# Side-chain swaps in a nanobody against a copper-binding protein

The target is a four-helix bundle copper-binding protein from Pseudomonadota.

Target sequence: MPGVRQTAALQGCIVDCLECYSLCKQEAMNRCLEAGGPHVRPDHFRLMDDCAGICRTAADFMLSSSSFYPKVCAVCAEICDACAQSCEDIGGMDDCARACRGCAQSCRRLELPPSRGQRFG

Starting nanobody, numbered sequentially along its chain: QVQLVESGGGMVQPGGSLRLSCAASGFTGRVSLESWVRRAPGKGPEWVSYIIDGFGIIDYADSVKGRFTISRDNAKNTLYLQMNSLKPEDTALYYCARFPSKYHEDGLDIWGQGTQVTVSS

In silico complex, binder last:
């Protein structure tokens, strides 16, 4: 049916991904760089960058109605959880951790294998 | 106390124009998706258009592309839908909705009460 591709769950996930992308990018390139120390440890900083990148990509795939968005959302959820964990371990990054956890949750609601016969909008 | 209030509906002849407004109160400027959804007599809901503030992302249902324009006035916290070249099949109750990110509001959908648009000779 026309319009199914823009369901509330899909629209919510797009918003969550764009929020997470924006926050992670801004925090990594500003607050983390300025704070130094554990905030710029290579493993943490790469996760922040990975999270920002995958969230932007997941949003793009959902916005384009790509049949591959469930697989991209599955990867996005995993990376967001890892990034949230890294933020929690460092401390003082509660905003990022919360955004990543919320995004992962939304992405998991949309991760369906293409071989299940699910119709995409 | 978040509320959405639609206005601007009415009766118009085919080929005419209307501008719908959706005034919001109680929102802060965070990433959110704002949407117009319509329900025609005897039919289920159909999304019409959405905008994601801050990212310049706008989309329309195929049935309204080229005729409807969504826009937002951030100073007035108001969403608009300019409807041109109206057709009888555009007759519907038009709702605005807001989908904030889970980071800020648990992703709770917020809907207006609707404004009626009737296109008839």
């Amino acid at each position: 049916m026309p319009g199914v591709r823009q369901t509330a769950a899909l629209q919510g996930c797009i918003v969550d991904c764009l929020e997470c992308y924006s926050l992670c990018k801004q925090e990594a390139m500003n607050r983390c760089l300025e704070a130094g120390g554990p905030h710029v440890r290579p493993d943490h900083f790469r996760l922040m960058d990975d999270c920002a990148g995958i969230c932007r990509t997941a949003a793009d795939f959902m916005l384009s109605s790509s049949s591959f968005y469930p697989k991209v959302c599955a990867v996005c959820a995993e990376i967001c959880d890892a990034c949230a964990q890294s933020c929690e371990d460092i401390g003082g990054m509660d905003d990022c951790a919360r955004a990543c956890r919320g995004c992962a949750q939304s992405c998991r609601r949309l991760e369906l294998p293409p071989s299940r016969g699910q119709r995409f909008g | 106390q978040v509320q959405l209030v639609e206005s601007g509906g009415g009766m118009v002849q085919p080929g005419g124009s209307l501008r719908l407004s959706c005034a919001a109160s109680g929102f802060t400027g965070r990433v959110s998706l704002e949407s117009w959804v319509r329900r025609a007599p005897g039919k289920g809901p159909e999304w019409v258009s959405y905008i994601i503030d801050g990212f310049g992302i706008i989309d329309y249902a195929d049935s309204v592309k080229g005729r409807f324009t969504i826009s937002r006035d951030n100073a007035k916290n108001t969403l608009y839908l300019q409807m041109n070249s109206l057709k009888p099949e555009d007759t519907a109750l038009y709702y605005c909705a807001r989908f904030p990110s889970k980071y800020h509001e648990d992703g709770l959908d917020i809907w207006g009460q609707g404004t009626q648009v009737t296109v008839s000779s």

All structures and outcomes here are computed predictions rather than measurements, and real binding may differ.

Mutant 1. The binder takes F55Q in CDR2 and F99L in CDR3. F55 rests against target L18 and Y21, and F99 against target A8 and Q11. As modeled, the pair appears to impair binding, so the starting design stays. No reliable pose emerges. Replacing an aromatic ring with a polar amide beside L18 and Y21 may cost hydrophobic packing, but the swaps cannot be judged separately.

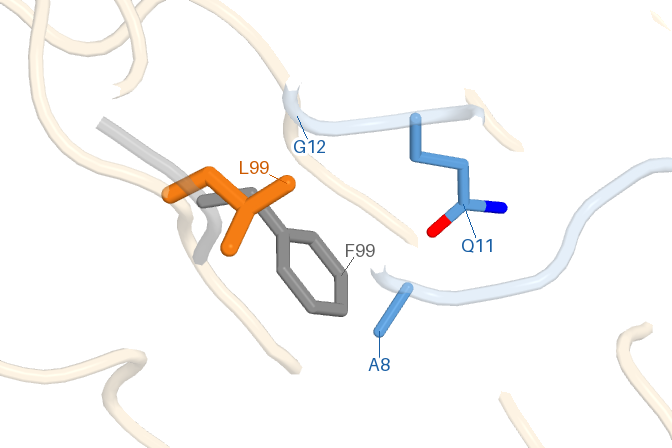
F99L overlaid on the earlier pose near target A8, Q11 and G12, with the old side chain gray, the new one orange and target residues blue. Here and below, any dashes link polar atoms that lie close in one sampled model; some don't hold up in repeat predictions, and the text doesn't count them.

Mutant 2. F99I alone replaces the binder ring that touches target A8 and Q11. The swap is predicted to improve binding, and it is carried forward. I99 keeps only the Q11 contact, and binder Y50 leaves target L63. The contacts do not explain the gain, though a compact, branched side chain may fit more easily against this helix.

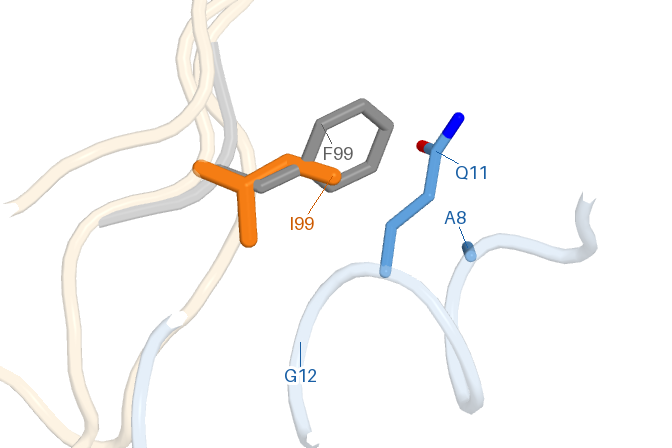
F99I near target A8, Q11 and G12.

Mutant 3. Y103N and L108R both alter CDR3. Binder Y103 lies against target E19, L23, D95, R98 and A99 and hydrogen-bonds to D95, while L108 has no lasting contact. Against the target, the pair makes for a far better predicted binder, which becomes the best design so far. N103 touches target R98 and hydrogen-bonds to its backbone, but R108 finds no steady partner. Binder R30 trades its salt bridge with target E19 for a hydrogen bond to Q26, and binder V31 loses its backbone bond to E19. Arginine may suit this acidic surface better than leucine, although neither swap can be credited alone.

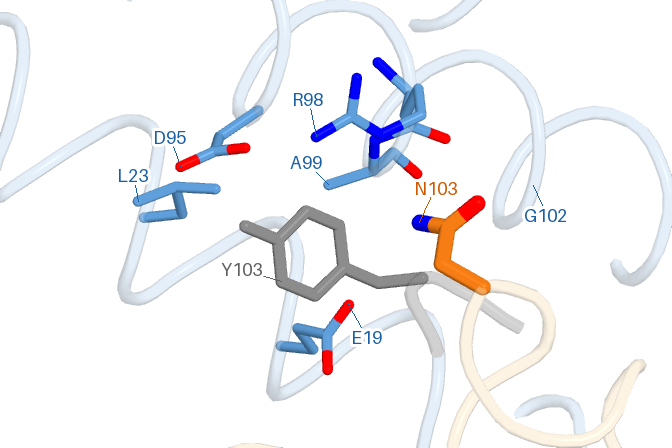
Y103N among target E19, L23, D95, R98, A99 and G102.

Mutant 4. I52W, I99N and S101R change binder residues that touch target L18, Q11 and E19, respectively, with S101 also forming a hydrogen bond. According to the prediction, this mutant binds far worse than the best design so far, and it is dropped. Its placement is uncertain. Two much larger side chains could crowd the helix, and asparagine could give up useful nonpolar packing.

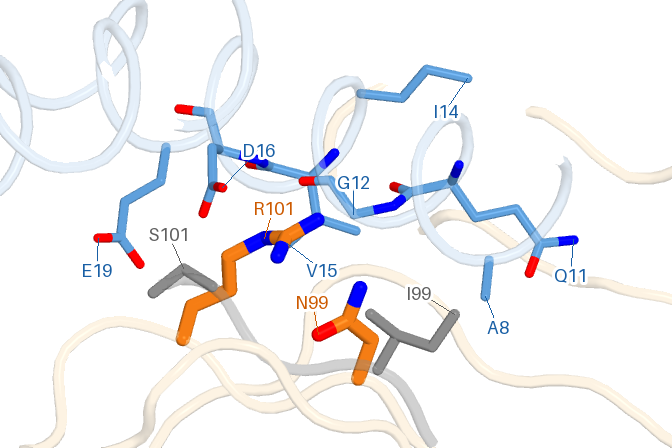
S101R and I99N overlaid on the earlier pose, near target Q11, V15, D16 and E19.

Mutant 5. R30N and L33S alter CDR1, where R30 hydrogen-bonds to target Q26 and L33 leans on target Q11. Carrying both, the binder is expected to interact far more weakly than the best design so far, and neither is kept. N30 has no stable partner, while S33 hydrogen-bonds to Q11. The binder shifts, gaining contacts at target T7, Q11 and I14 but losing others at L18, Y21 and R98. Leucine's bulk may help set the pose in a way that the new hydrogen bond cannot.

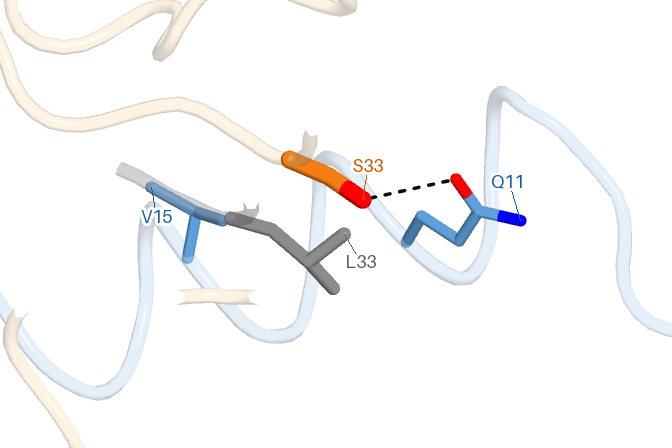
L33S beside target Q11 and V15.

Mutant 6. V31I enlarges a binder residue touching target V15, L18 and E19, while I99V trims one touching Q11. When they are introduced, the modeled complex is about as tight as before, and the best design so far stands. I31 retains L18 and E19, and V99 retains Q11. Binder N103 gains a hydrogen bond to target E19 as binder R30 loses its bond to Q26. Both sites seem to tolerate similar branched side chains, unless opposing effects cancel.

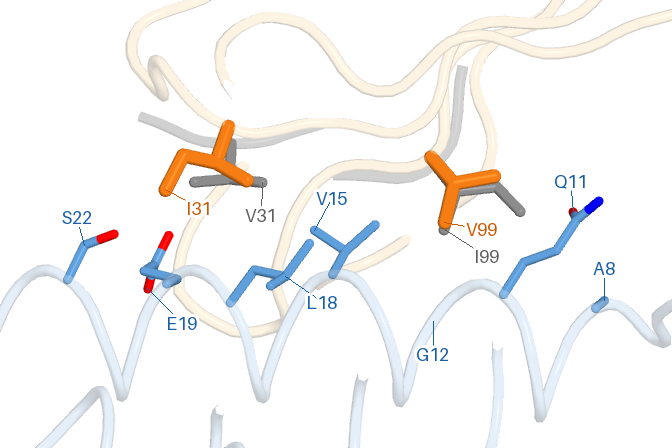
V31I and I99V near target Q11, V15, L18 and E19.

Mutant 7. S101P removes a binder serine that touches and hydrogen-bonds to target E19. As modeled, it appears to impair binding and is set aside. P101 lies against target V15 and E19 but cannot donate a hydrogen bond. Binder R30 moves from target Q26 back to E19, and binder N103 loses its bond to the target R98 backbone. In this setting, the added packing may not repay the lost bonds.

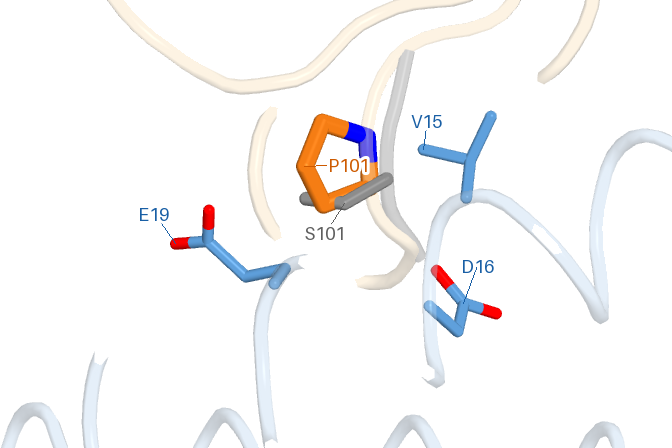
S101P beside target V15, D16 and E19.

Mutant 8. The binder takes L33P, S101P and K102P. L33 touches target Q11 and S101 bonds to target E19. K102 makes a backbone hydrogen bond to target D16 and rests on target G102 and Q105, near the like charge of R109. Together the swaps are expected to impair binding severely, and they are discarded. The model settles on no dependable pose. Prolines restrict the backbone and lack an amide hydrogen, so they may distort both loops and break the bond to D16.

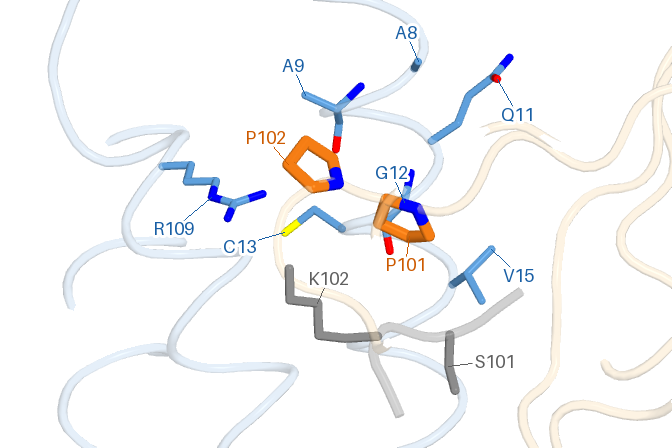
K102P and S101P overlaid on the earlier pose, with target residues including Q11, G12, V15 and R109.

Mutant 9. L33A alone shortens the binder leucine that meets target Q11. This makes for a worse predicted binder, so leucine stays. A33 only grazes target Q11 and V15. The pose shifts much as in mutant 5, with binder V31 leaving target L18 and binder F55 leaving target Y21. The recurring shift suggests that bulk at position 33 keeps the binder seated on this hydrophobic patch.

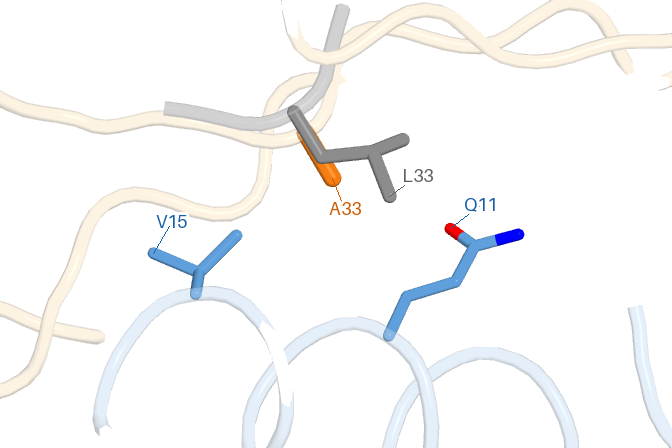
L33A beside target Q11 and V15.

Mutant 10. V31W and N103D come together. Binder V31 sits against target V15, L18 and E19, and binder N103 bonds to the target R98 backbone. The prediction has this mutant binding far worse than the best design so far, and it is dropped. There is no trustworthy pose to inspect. Tryptophan may be too large for the valine's space, and aspartate may be repelled by target E19 and D95.

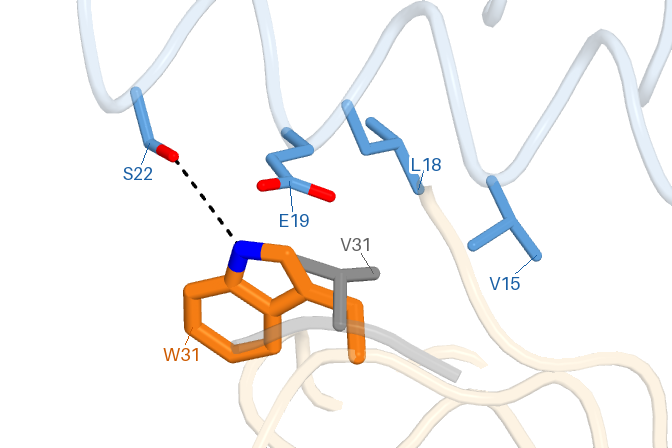
V31W near target V15, L18, E19 and S22.

Mutant 11. R30G, S101P and N103Y replace binder residues that hydrogen-bond to target Q26, E19 and the R98 backbone, respectively. With these swaps, the binder forms a stronger predicted interaction and becomes the best design so far. G30 just brushes E19, and P101 covers target V15 and E19. The restored Y103 touches target E19, R98 and A99, hydrogen-bonding to E19 and making a backbone bond with R98. Binder V31 regains its backbone bond to E19, and framework P45 and Y95 reach target V4 and M1. Since S101P alone is predicted to be unfavorable, context seems to matter: tyrosine may supply the E19 bond that proline gives up.

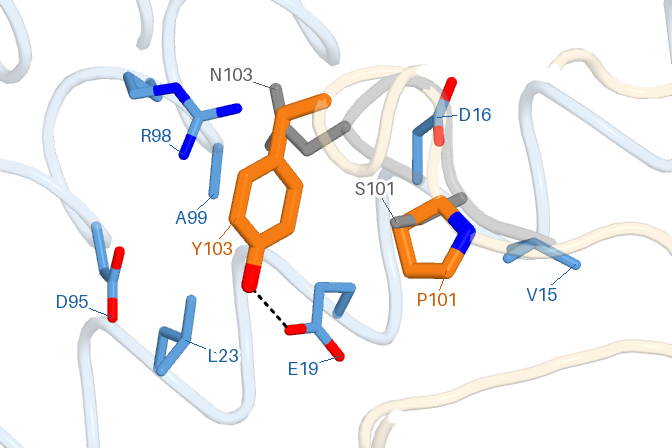
N103Y and S101P near target V15, E19, R98 and A99.

Mutant 12. G54A in CDR2 and D109P in CDR3 change residues with no persistent target contact. With both introduced, the complex is predicted to be weaker, and neither is kept. The new residues also stay clear of the target. Binder V31 loses target V15, while the framework loses target M1 and gains T7. An indirect effect on loop shape is plausible, since both swaps limit backbone freedom.

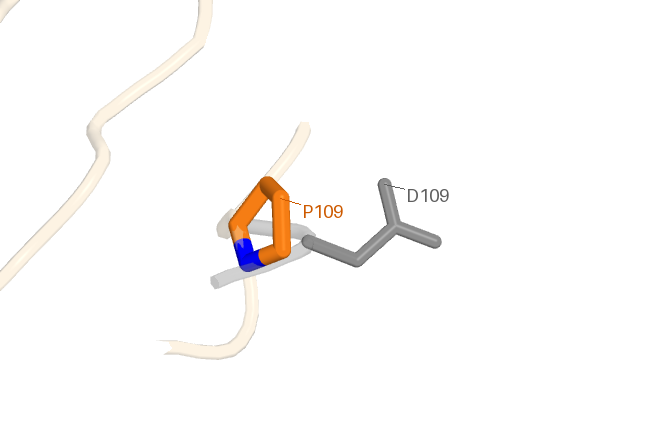
D109P, with no target residue close enough to draw.

Mutant 13. G29P is paired with K102G. Binder G29 has no steady partner, whereas K102 bonds through its backbone to target D16 and lies along target G102 and Q105. The pair is predicted to impair binding and is not adopted. P29 makes no lasting contact, and the binder's new glycine keeps the D16 bond but loses the packing. The lysine side chain may therefore matter, although its effect is not isolated.

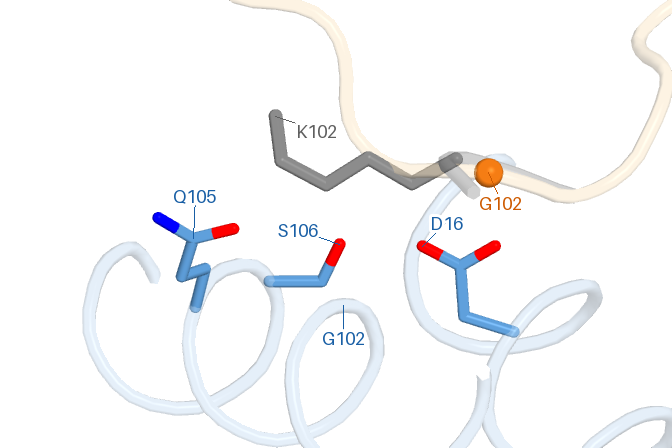
Binder K102G near target D16, G102, Q105 and S106.

Mutant 14. D109P now comes alone, at a binder position with no steady hold on the target. It makes for a worse binder in the prediction, so D109 stays. P109 gains no contact, and neighboring R108, which engages the target in the best design so far, loses its salt bridge to target D16 and its packing and hydrogen bond at target G12. Proline may bend the loop unfavorably, although the same R108 losses are not evident in mutant 12.

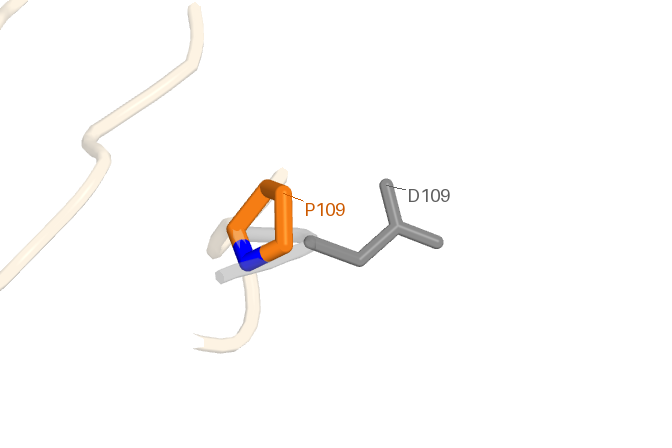
D109P, with no target residue within drawing range.

Mutant 15. G29P is combined with P100G. Binder G29 lacks a stable contact, and P100 only skims target V15 and D16. According to the prediction, this mutant binds better than the best design so far and takes its place. Contacts at both positions are unchanged. In the framework, W47 gains target R5, while contacts with target M1 and V4 disappear. These changes do not clearly explain the gain. A stiffer CDR1, a more flexible CDR3 or both may help the binder settle.

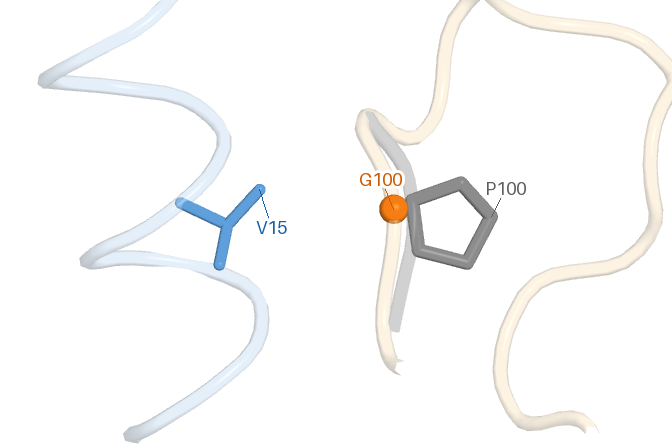
P100G beside target V15.

Mutant 16. S32A changes a binder serine that lightly touches target V15, and I57L an isoleucine resting on target L63. Carrying them, the binder forms a weaker computed interaction than the best design so far, so both are dropped. Each new residue keeps its predecessor's contact, but binder W47 loses target R5. The local contacts offer no explanation, though a subtle change in seating is possible.

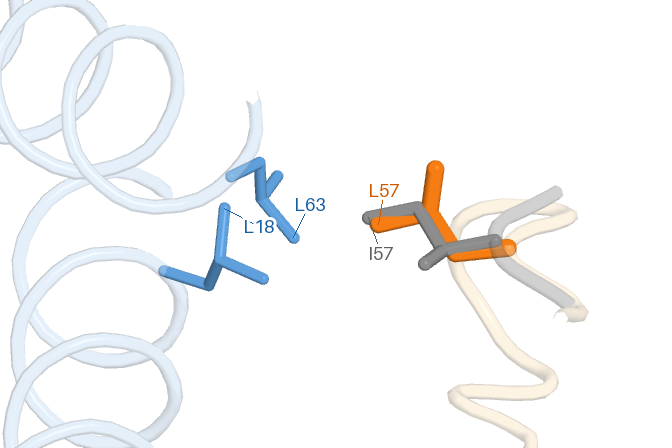
I57L near target L18 and L63.

Mutant 17. I57V and P101K replace the binder isoleucine on target L63 and the proline on target V15 and E19. Modeled together, they appear to impair binding greatly and are discarded. Both retain those contacts, and K101 adds a salt bridge to E19. However, binder Y103 switches its hydrogen bond from target E19 to D95, binder R108 loses its packing against target G12, and W47 again leaves R5. Lysine may compete with Y103 for E19, so a new salt bridge need not be a net gain.

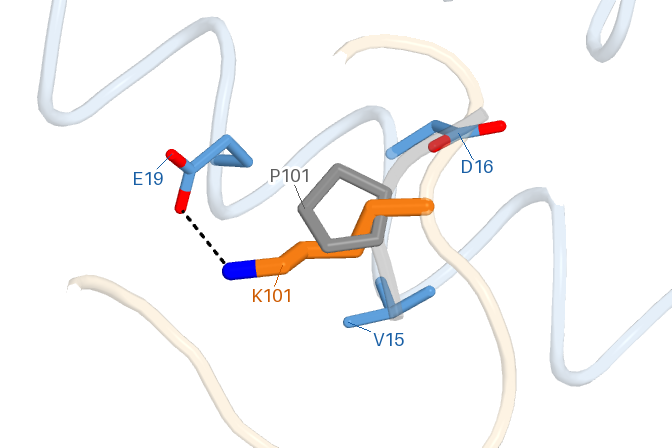
P101K beside target V15, D16 and E19.

Mutant 18. G100V and K102H alter CDR3, where G100 grazes target V15 and D16, and K102 bonds to D16 and touches target G102 and Q105. When they are introduced, the predicted complex is weaker, and neither is kept. V100 still makes only glancing contact. H102 keeps the backbone bond and target G102 but misses Q105. Binder L33 gains target V15, while W47 loses R5. Histidine may lack lysine's reach, or valine may constrain the loop.

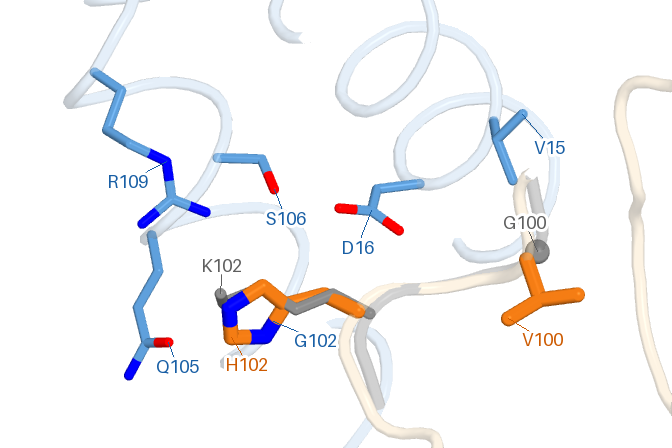
K102H and G100V near target V15, D16, G102 and Q105.

The best design overall is mutant 15, which is predicted to bind far better than the start. It carries G29P, R30G, F99I, P100G, S101P and L108R, with position 103 back at its original tyrosine.

Final sequence: QVQLVESGGGMVQPGGSLRLSCAASGFTPGVSLESWVRRAPGKGPEWVSYIIDGFGIIDYADSVKGRFTISRDNAKNTLYLQMNSLKPEDTALYYCARIGPKYHEDGRDIWGQGTQVTVSS

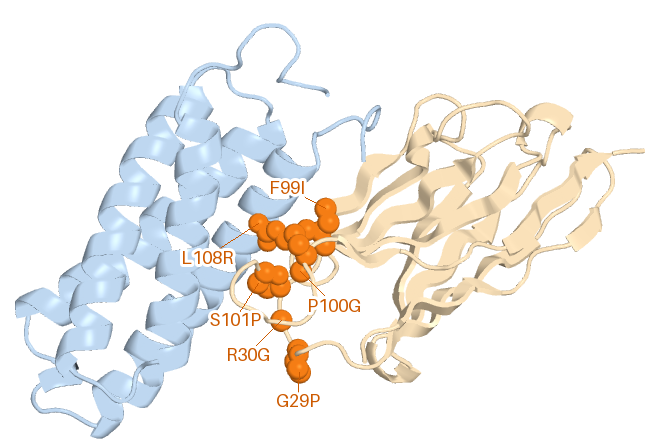
The final complex, with the target pale blue, the binder pale orange and side chains that differ from the start as orange spheres.

The predictions favor a binder that covers the target helix from Q11 to Y21 with closely fitting nonpolar side chains. These are a branched aliphatic residue at binder 99 and leucine at 33 against target Q11, and valine or a similar residue at binder 31 against target V15, L18 and E19. Binder I52, F55 and I57 cover target L18, Y21 and L63.

The favored polar contacts center on target E19 and D16. E19 takes hydrogen bonds from binder Y103 and the V31 backbone, with P101 packed alongside, a proline favored only in combination. D16 takes a backbone bond from binder K102, whose long side chain reaches target Q105, and a salt bridge from binder R108, which also bonds to target S106. At the edge, binder W47, D59 and Y60 hold target R5 through packing, a salt bridge and a backbone bond.

The predictions disfavor a small residue at binder 33 and proline at 109. On the less certain evidence of combined swaps, they also disfavor tryptophan at 31 or 52, polar residues at 55 or 99, long positive side chains at 101, shorter replacements for K102 and negative charge at 103.